# Nanobody swaps against a bacterial peptidyl-prolyl isomerase

A tryptophan, surrounded by other aromatic side chains, marks the binding site on this target, a bacterial peptidyl-prolyl cis-trans isomerase. All structures and outcomes here are computational estimates, and none has been measured.

Target sequence: MAEITTESGLIYEDVTPGTGDEAKAGQRVSVHYTGWLTDGTKFDSSKDRNDPFAFPLGAGHVIKGWDEGVQGMKTGGVRKLTIPPHLGYGARGAGGVIPPNATLVFEVELLQVS

Starting nanobody (VHH): QWQLVESGGGLVQAGGSLRLSCTASGRTISTDFMGWYRQTAGNEREWVAFISYDGRINYADSVKGRFTISRDNAKNTVYLQMNSLKPEDTAVYYCAREDRPVYPGGELYYWGQGTPVTVSS

Computed backbone of the complex, before any changes:
């Protein structure tokens, strides 16, 4: 699938198209994910913790790049997100995990929409 | 339901030490990102220290060399050892489970009630 740059500056690519239900704002979604910095450093993975992550999509409970980027995924799909700082943690970063002005790379697997 | 409870705060003279504890009930925290934050009146909460599920540790520059975070999984507890305390360290200290680094800035899903620390000169 081709890489897409949205108007917000989010870059996404469907690595594996999903075949199930489509994730839409207002729904609750469950995902597995892995996140890296652009130098390849992995900063988190739900798979390492054996703990799928569930959240209400489009509700501001996750960084803006996720609330935009997970919408339109279908269950069983894997999407790569490249998230510029203004859609992530900006100049502030996050708790020593994410440095200031970091671009984030995620692979997100959509497990369930409910 | 589960919760985090901070303890160990109090009044201490500059140069002194305190050890803060954060105990979870209702959930095992061994696979969580855990952090300490602090807040002074009229300011946003400031990140202090972090310990990841895979053992990575980091500190804010203002506390490096003075504060040590640790975790005792058998007691379901995270500690913050604070040495060489300064009046500038005066704050309410909060333990937080940082469920995912993807959570929006500063708002951690699970907070404790806070434990006040006062460092007198």
């Amino acid at each position: 699938m081709a890489e897409i740059t949205t108007e917000s500056g989010l870059i996404y690519e469907d690595v594996t198209p999903g075949t199930g239900d489509e994730a839409k704002a207002g729904q609750r979604v469950s995902v597995h994910y892995t996140g890296w910095l652009t130098d390849g450093t992995k900063f988190d993975s739900s798979k390492d913790r054996n703990d799928p992550f569930a959240f209400p999509l489009g509700a501001g409970h996750v960084i803006k790049g996720w609330d935009e980027g997970v919408q339109g995924m279908k269950t069983g799909g894997v999407r790569k997100l490249t998230i510029p700082p203004h859609l992530g943690y900006g100049a502030r970063g996050a708790g020593g995990v994410i440095p200031p002005n970091a671009t984030l790379v995620f692979e997100v697997e959509l497990l369930q929409v409910s | 339901q589960w919760q985090l409870v901070e303890s160990g705060g109090g009044l201490v003279q500059a140069g002194g030490s305190l050890r803060l504890s954060c105990t979870a009930s209702g959930r095992t925290i061994s696979t969580d990102f855990m952090g300490w934050y602090r807040q002074t009146a009229g300011n946003e909460r400031e990140w202090v220290a972090f310990i990841s599920y895979d053992g990575r540790i980091n500190y804010a520059d203002s506390v490096k060399g003075r504060f040590t975070i640790s975790r005792d999984n058998a007691k379901n507890t995270v500690y913050l050892q604070m040495n060489s305390l300064k009046p500038e360290d005066t704050a309410v200290y909060y333990c937080a489970r940082e469920d995912r680094p993807v959570y929006p800035g500063g708002e951690l899903y699970y907070w404790g009630q806070g434990t006040p620390v006062t460092v007198s000169s």

Residues are numbered sequentially along each chain, without an antibody numbering scheme. Each round alters the parent, the best design so far.

## Phe33His/Val102Pro

Problem: The binder's Phe33, in CDR1, lies against target Asp44, Arg49 and Val97. Its Val102, in CDR3, touches target Phe53, Trp66 and Phe106, with backbone hydrogen bonds to Ile63 and Tyr89. How do histidine and proline fare?

Solution: The pair ranks worse and is dropped. No reliable pose emerges, so neither swap can be singled out.

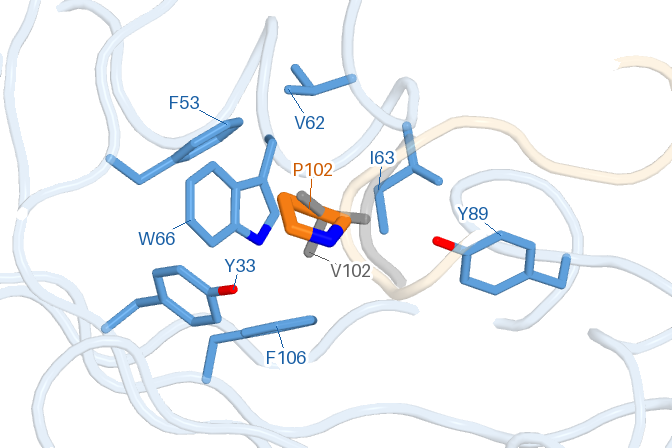
Val102Pro, with the old side chain gray, the new one orange, and target residues including Phe53 and Trp66 blue. The close-ups each come from a single predicted structure, whose polar contacts are dashed; the discussion ignores those that don't recur across predictions.

## Asn58His

Problem: Binder Asn58, in CDR2, only grazes target Gly96. What does histidine do here?

Solution: It underperforms in silico, and the parent stays. A ring may fit poorly beside the target's glycine-rich loop, but the pose is too uncertain to tell.

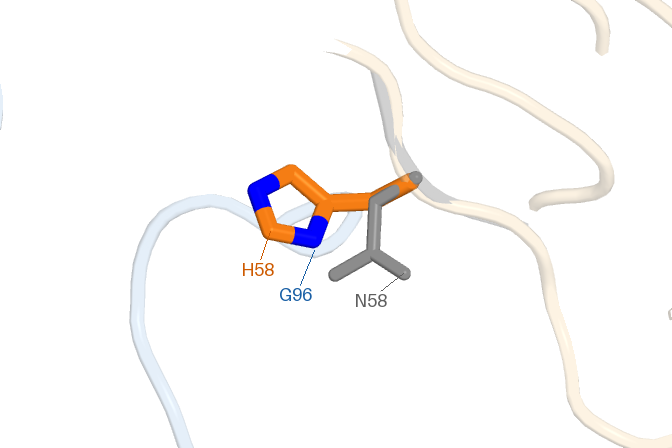
Asn58His, laid onto the parent's pose, beside target Gly96.

## Phe33Leu/Tyr53Thr

Problem: Binder Phe33 contacts target Asp44, Arg49 and Val97. Binder Tyr53, in CDR2, rests on target Asp48 and Arg49 and hydrogen-bonds to Asp48 and the Ser45 backbone. What if both rings go?

Solution: The variant is a poorer predicted binder and cannot be placed confidently. Lost ring contact at either position could be responsible.

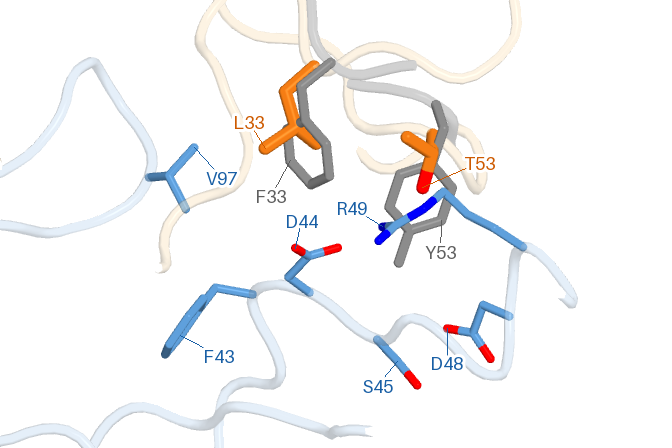
Phe33Leu/Tyr53Thr near target Asp44, Asp48, Arg49 and Val97.

## Phe50Tyr

Problem: In CDR2, binder Phe50 leans on target Val97. What follows from adding a hydroxyl?

Solution: The swap is predicted to be damaging. There is no dependable pose, though a polar group plausibly suits this nonpolar contact less well.

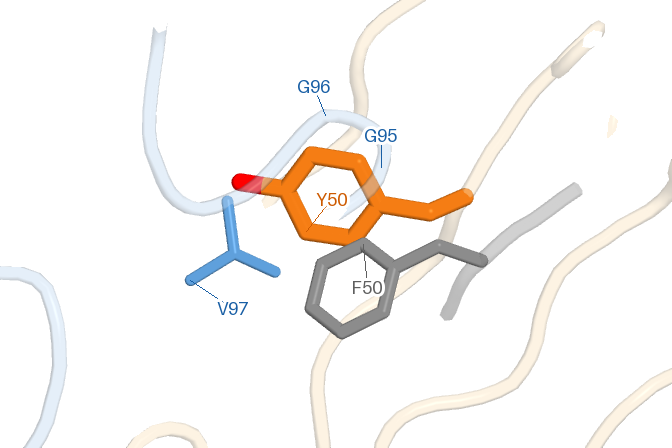
Phe50Tyr beside target Gly95, Gly96 and Val97.

## Tyr53Glu

Problem: Binder Tyr53 touches both acidic Asp48 and basic Arg49 on the target. How does glutamate compare?

Solution: Glutamate ranks worse, with its placement unresolved. It may lose the ring's packing while bringing negative charge too near Asp48.

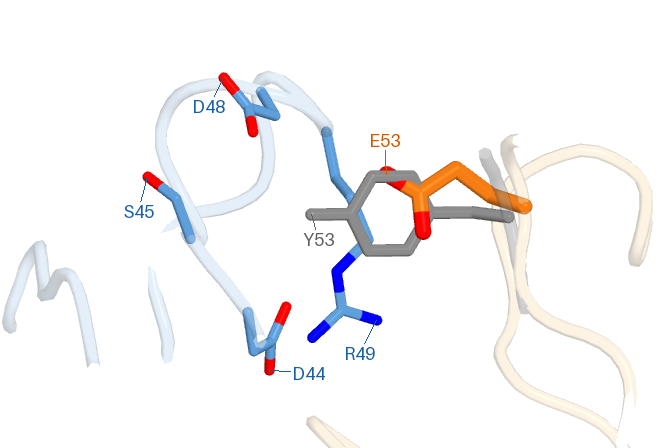
Tyr53Glu, laid onto the parent's pose, near target Asp48 and Arg49.

## Phe33Tyr/Phe50Trp

Problem: Binder Phe33 and Phe50 both meet target Val97. What happens when both side chains grow?

Solution: This variant is predicted to bind worse. Crowding is a possible cause, but no trustworthy structure shows it.

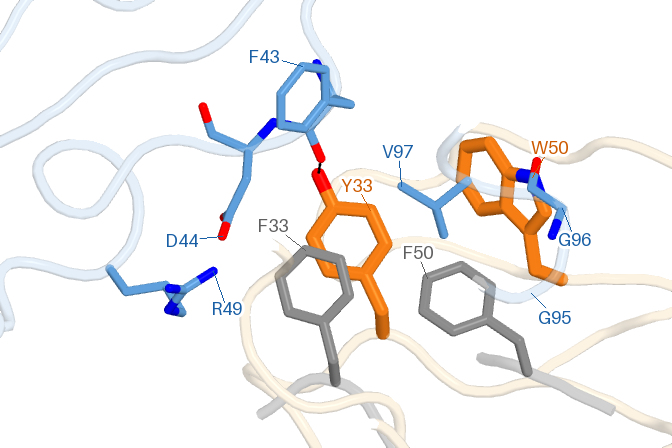
Phe33Tyr/Phe50Trp near target Asp44, Gly96 and Val97.

## Arg100Gln

Problem: Binder Arg100, in CDR3, forms a salt bridge with target Asp51 and hydrogen-bonds to Tyr33 and the Asp51 and Pro52 backbones. It also lies against target Tyr33, Phe53 and the like-charged Arg49. How does neutral glutamine fare?

Solution: It underperforms in silico and yields no convincing pose, so the starting design remains the parent. Arginine's reach and salt bridge probably outweigh any repulsion from Arg49.

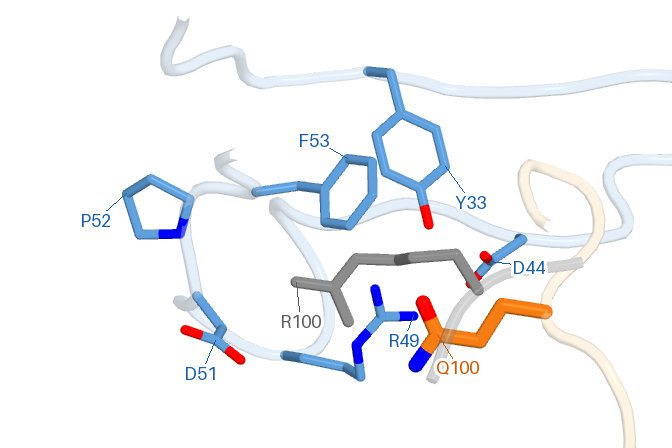
Arg100Gln among target Tyr33, Arg49, Asp51 and Phe53.

## Tyr103Arg/Pro104Ser

Problem: In CDR3, the backbone of binder Tyr103 hydrogen-bonds to target Tyr89, while binder Pro104 makes no lasting contact. What do arginine and serine change?

Solution: The pair ranks better and becomes the parent. Arg103 keeps the backbone bond and reaches target Phe53. Ser104 touches target Val62 and pairs backbone to backbone with His61, although binder Trp47 loses its bond to target Gly95. Removing proline frees a backbone NH, which may help, but the swaps are not tested separately.

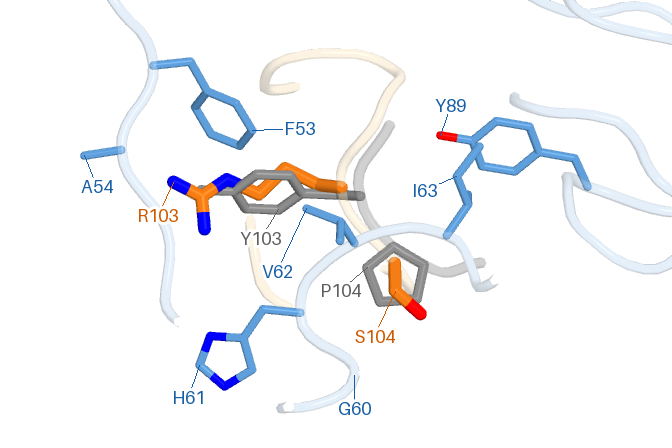
Tyr103Arg/Pro104Ser near target Phe53, His61, Val62 and Tyr89.

## Thr31Tyr/Val102Tyr

Problem: Binder Thr31, in CDR1, brushes target Arg49, and binder Val102 sits among target Tyr33, Phe53, Trp66 and Phe106. What about tyrosine at both?

Solution: The result is a poorer predicted binder with no settled pose. Tyr102 may be too large for the aromatic pocket, though Tyr31 could also contribute.

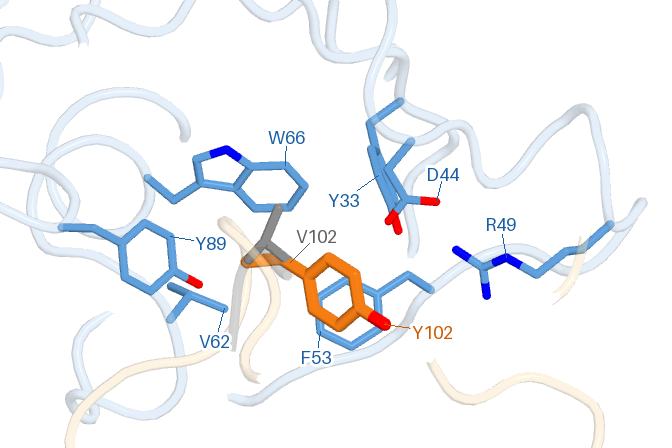
Val102Tyr among target Tyr33, Phe53, Trp66 and Tyr89.

## Tyr53Trp

Problem: Binder Tyr53 now contacts target Asp44 and Asp48 and hydrogen-bonds to the Ser45 backbone. How does tryptophan compare?

Solution: Tryptophan ranks worse, and the parent stays. The pose is uncertain, but the bulkier indole may be unable to reproduce tyrosine's fit and hydrogen bonding.

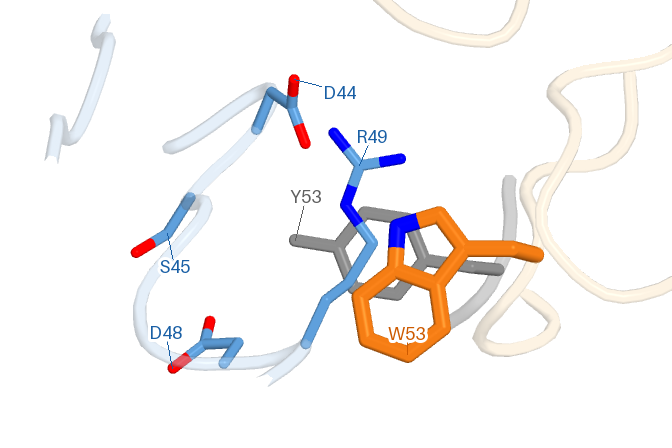
Tyr53Trp beside target Asp44, Ser45 and Asp48.

## Val102Pro/Gly105Glu

Problem: Binder Val102 occupies the aromatic pocket, with backbone bonds to target Ile63 and Tyr89. Gly105, further along CDR3, has no stable partner. What do proline and glutamate do?

Solution: Together they outperform the parent in silico and are carried forward. Pro102 keeps the pocket and the Ile63 bond but loses the Tyr89 bond, and Glu105 forms a salt bridge with target Arg92. Binder Glu107 also engages target His61. The new charge pair is a plausible contributor. Pro102 was part of a losing pair in the first round, so its effect may depend on its surroundings.

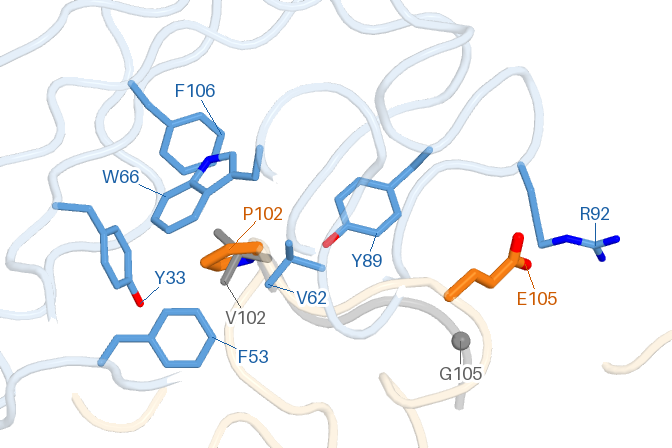
Val102Pro/Gly105Glu with target Tyr33, Phe53, Trp66 and Arg92.

## Glu107Gln/Tyr109Ile

Problem: In CDR3, binder Glu107 touches and hydrogen-bonds to target His61, and binder Tyr109 bonds to the target's Gly95 backbone. How do glutamine and isoleucine fare?

Solution: The variant ranks far worse. Gln107 scarcely reaches His61, and Ile109 has no persistent contact. Losing hydrogen bonds to two separate target loops likely explains the large drop, though each swap's share is unknown.

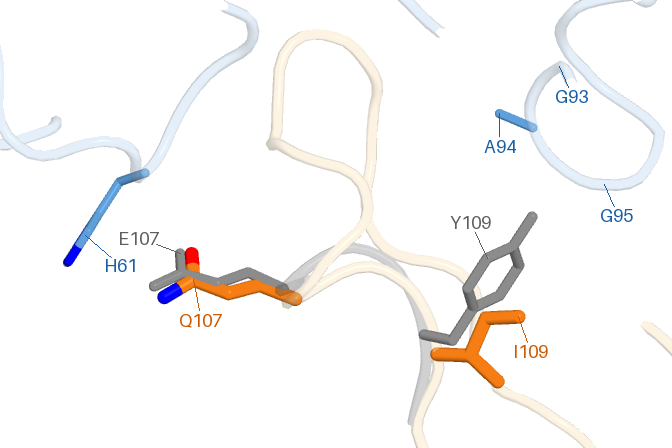
Glu107Gln/Tyr109Ile near target His61 and Gly95.

## Glu107Leu

Problem: With binder Tyr109 intact, what happens if leucine replaces Glu107 against target His61?

Solution: Leucine is predicted to bind worse. It still lies against His61 but cannot hydrogen-bond through its side chain, suggesting that packing alone does not replace the carboxylate.

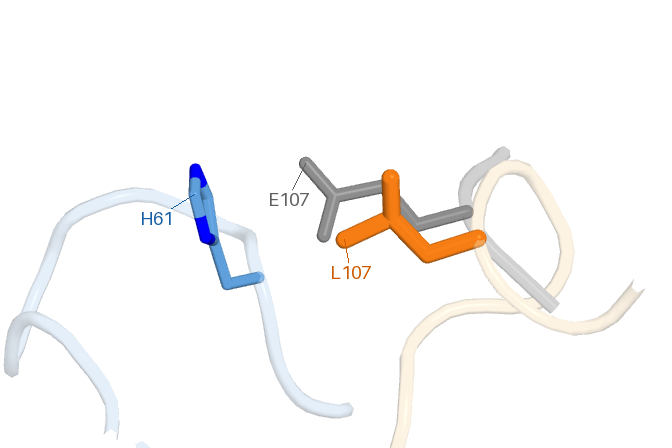
Glu107Leu beside target His61.

## Pro101Gly

Problem: Binder Pro101, in CDR3, nestles against target Phe43, Asp44 and Ile98, and its backbone bonds to Tyr89. What does glycine do?

Solution: The swap is predicted to be damaging, so proline stays. Gly101 makes a backbone bond to target Tyr33, but the ring's packing disappears, as does binder Thr31's bond to target Arg49. An emptier interface and a looser loop are the likely costs.

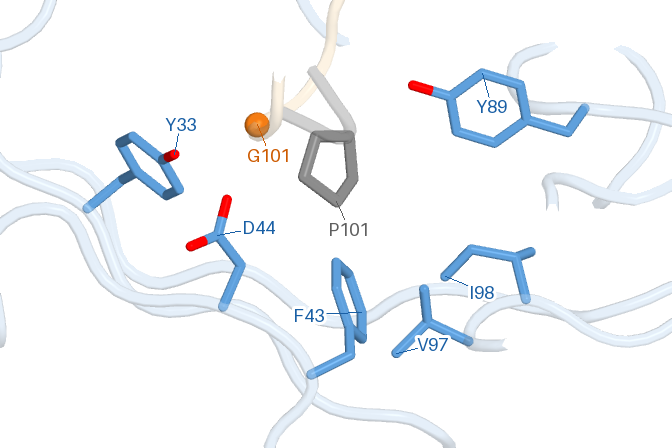
Pro101Gly among target Tyr33, Phe43, Tyr89 and Ile98.

## Phe33His

Problem: Binder Phe33 now rests on target Asp44 and Val97. How does histidine fare as a single swap in this parent?

Solution: It gives a better predicted binder and is kept. His33 retains the Val97 contact and hydrogen-bonds to Asp44, while binder Tyr53 shifts its hydrogen bond from target Asp44 to Asp48. A compact ring that donates a hydrogen bond probably suits the carboxylate. The same swap lost alongside Val102Pro in the first round, so its benefit may depend on the altered CDR3.

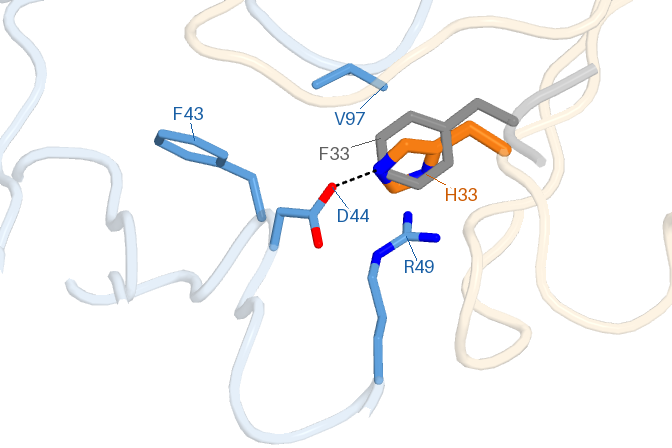
Phe33His near target Asp44 and Val97.

## Tyr53Thr/Glu98Leu

Problem: Binder Tyr53 lies across target Asp44, Asp48 and Arg49, bonding to Asp48. Binder Glu98, in CDR3, skims the target loop from Ala94 to Val97. What do threonine and leucine do together?

Solution: The pair is predicted to be tolerated, ranking about level, and the parent stays. Thr53 loses steady contact, binder His33 loses its bond to target Asp44, and Leu98 only brushes the loop. Both swaps could be neutral, or their effects could cancel.

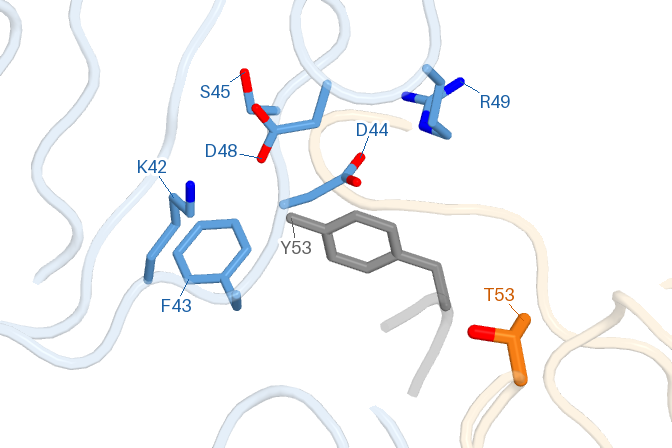
Tyr53Thr near target Asp44, Asp48 and Arg49.

## Glu98Leu

Problem: What if binder Glu98, lightly touching target Ala94 to Val97, becomes leucine while binder Tyr53 remains?

Solution: This swap is predicted to be advantageous and joins the parent. Leu98 still makes only glancing contact, so direct packing explains little. Binder Asn58 gains a bond to the target's Gly96 backbone, and removing a charge beside an uncharged loop may ease burial. By comparison, Tyr53Thr appears to have cancelled this gain in the previous round.

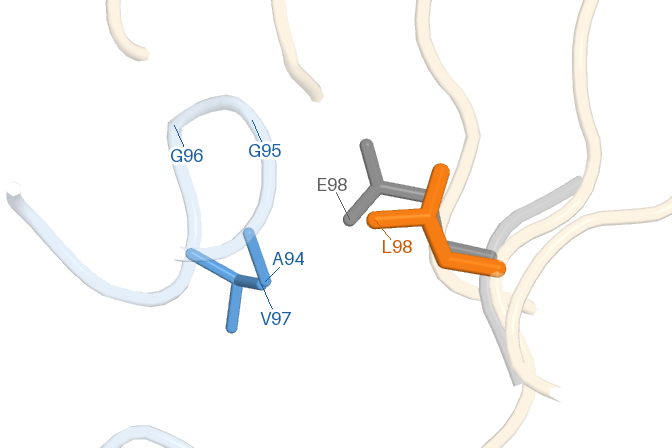
Glu98Leu beside target Ala94, Gly95, Gly96 and Val97.

## Tyr53Glu/Pro101Val

Problem: Binder Tyr53 covers target Asp44, Asp48 and Arg49. Binder Pro101 now meets target Phe43, Tyr89, Val97 and Ile98, with a backbone bond to Tyr33. How do glutamate and valine compare?

Solution: They underperform in silico. Val101 keeps much of the packing, whereas Glu53 merely grazes Arg49. Glutamate is the likelier culprit, given its earlier result alone, but valine is not isolated.

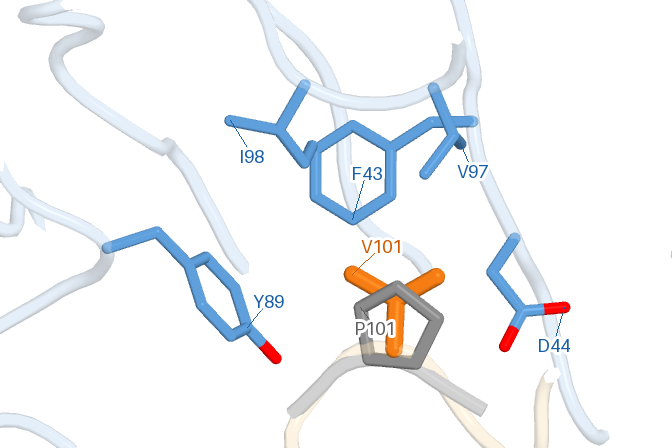
Pro101Val among target Phe43, Asp44, Tyr89 and Ile98.

## Arg103Val

Problem: Binder Arg103 touches target Phe53 and bonds through its backbone to Tyr89. What does valine change?

Solution: The ranking is essentially unchanged, and arginine stays. Val103 makes both contacts, suggesting that positive charge is unnecessary here.

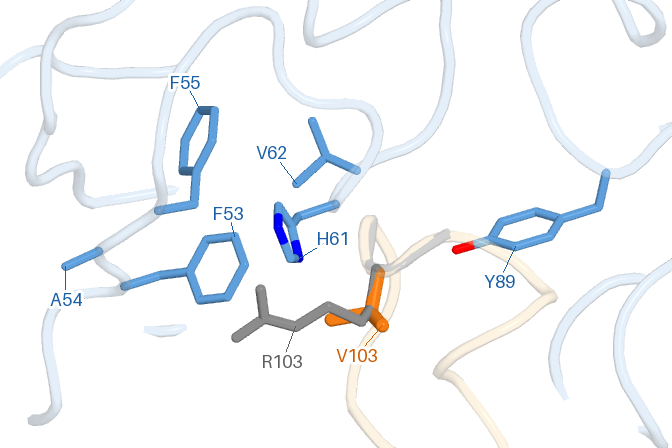
Arg103Val near target Phe53 and Tyr89.

## The final design

The overall best carries Phe33His/Glu98Leu/Val102Pro/Tyr103Arg/Pro104Ser/Gly105Glu. It ranks far better than the start, and its interface is confidently predicted.

Final sequence: QWQLVESGGGLVQAGGSLRLSCTASGRTISTDHMGWYRQTAGNEREWVAFISYDGRINYADSVKGRFTISRDNAKNTVYLQMNSLKPEDTAVYYCARLDRPPRSEGELYYWGQGTPVTVSS

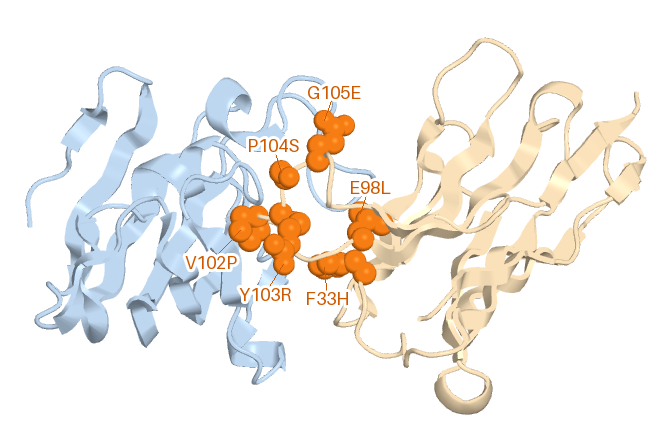
The final complex, with the target pale blue, the binder pale orange, and side chains that differ from the start as orange spheres.

## What this target wants

The predictions favor a CDR3 that places compact, nonpolar residues in the aromatic pocket: binder Pro101 against target Phe43 and Tyr89, and binder Pro102 against target Tyr33, Phe53 and Trp66. Polar contacts surround this core. Binder Arg100 and Glu105 pair with target Asp51 and Arg92, binder Ser104 and Glu107 hold target His61, and binder Tyr109 reaches the target's Gly95 backbone. Binder position 103 accepts arginine or valine, and position 98 favors leucine over glutamate.

Outside CDR3, with that loop in place, the predictions favor binder His33 and Tyr53 as hydrogen-bonding rings facing target Asp44 and Asp48, and binder Phe50 and Asn58 along the glycine-rich loop.

They disfavor enlarging binder positions 50 or 58, replacing Tyr53 with glutamate, threonine or tryptophan, and putting glutamine at 100, glycine at 101 or leucine at 107. A large aromatic at 102 is suspect, though tested only in a pair. The steepest predicted loss comes with giving up the hydrogen bonds at 107 and 109 together.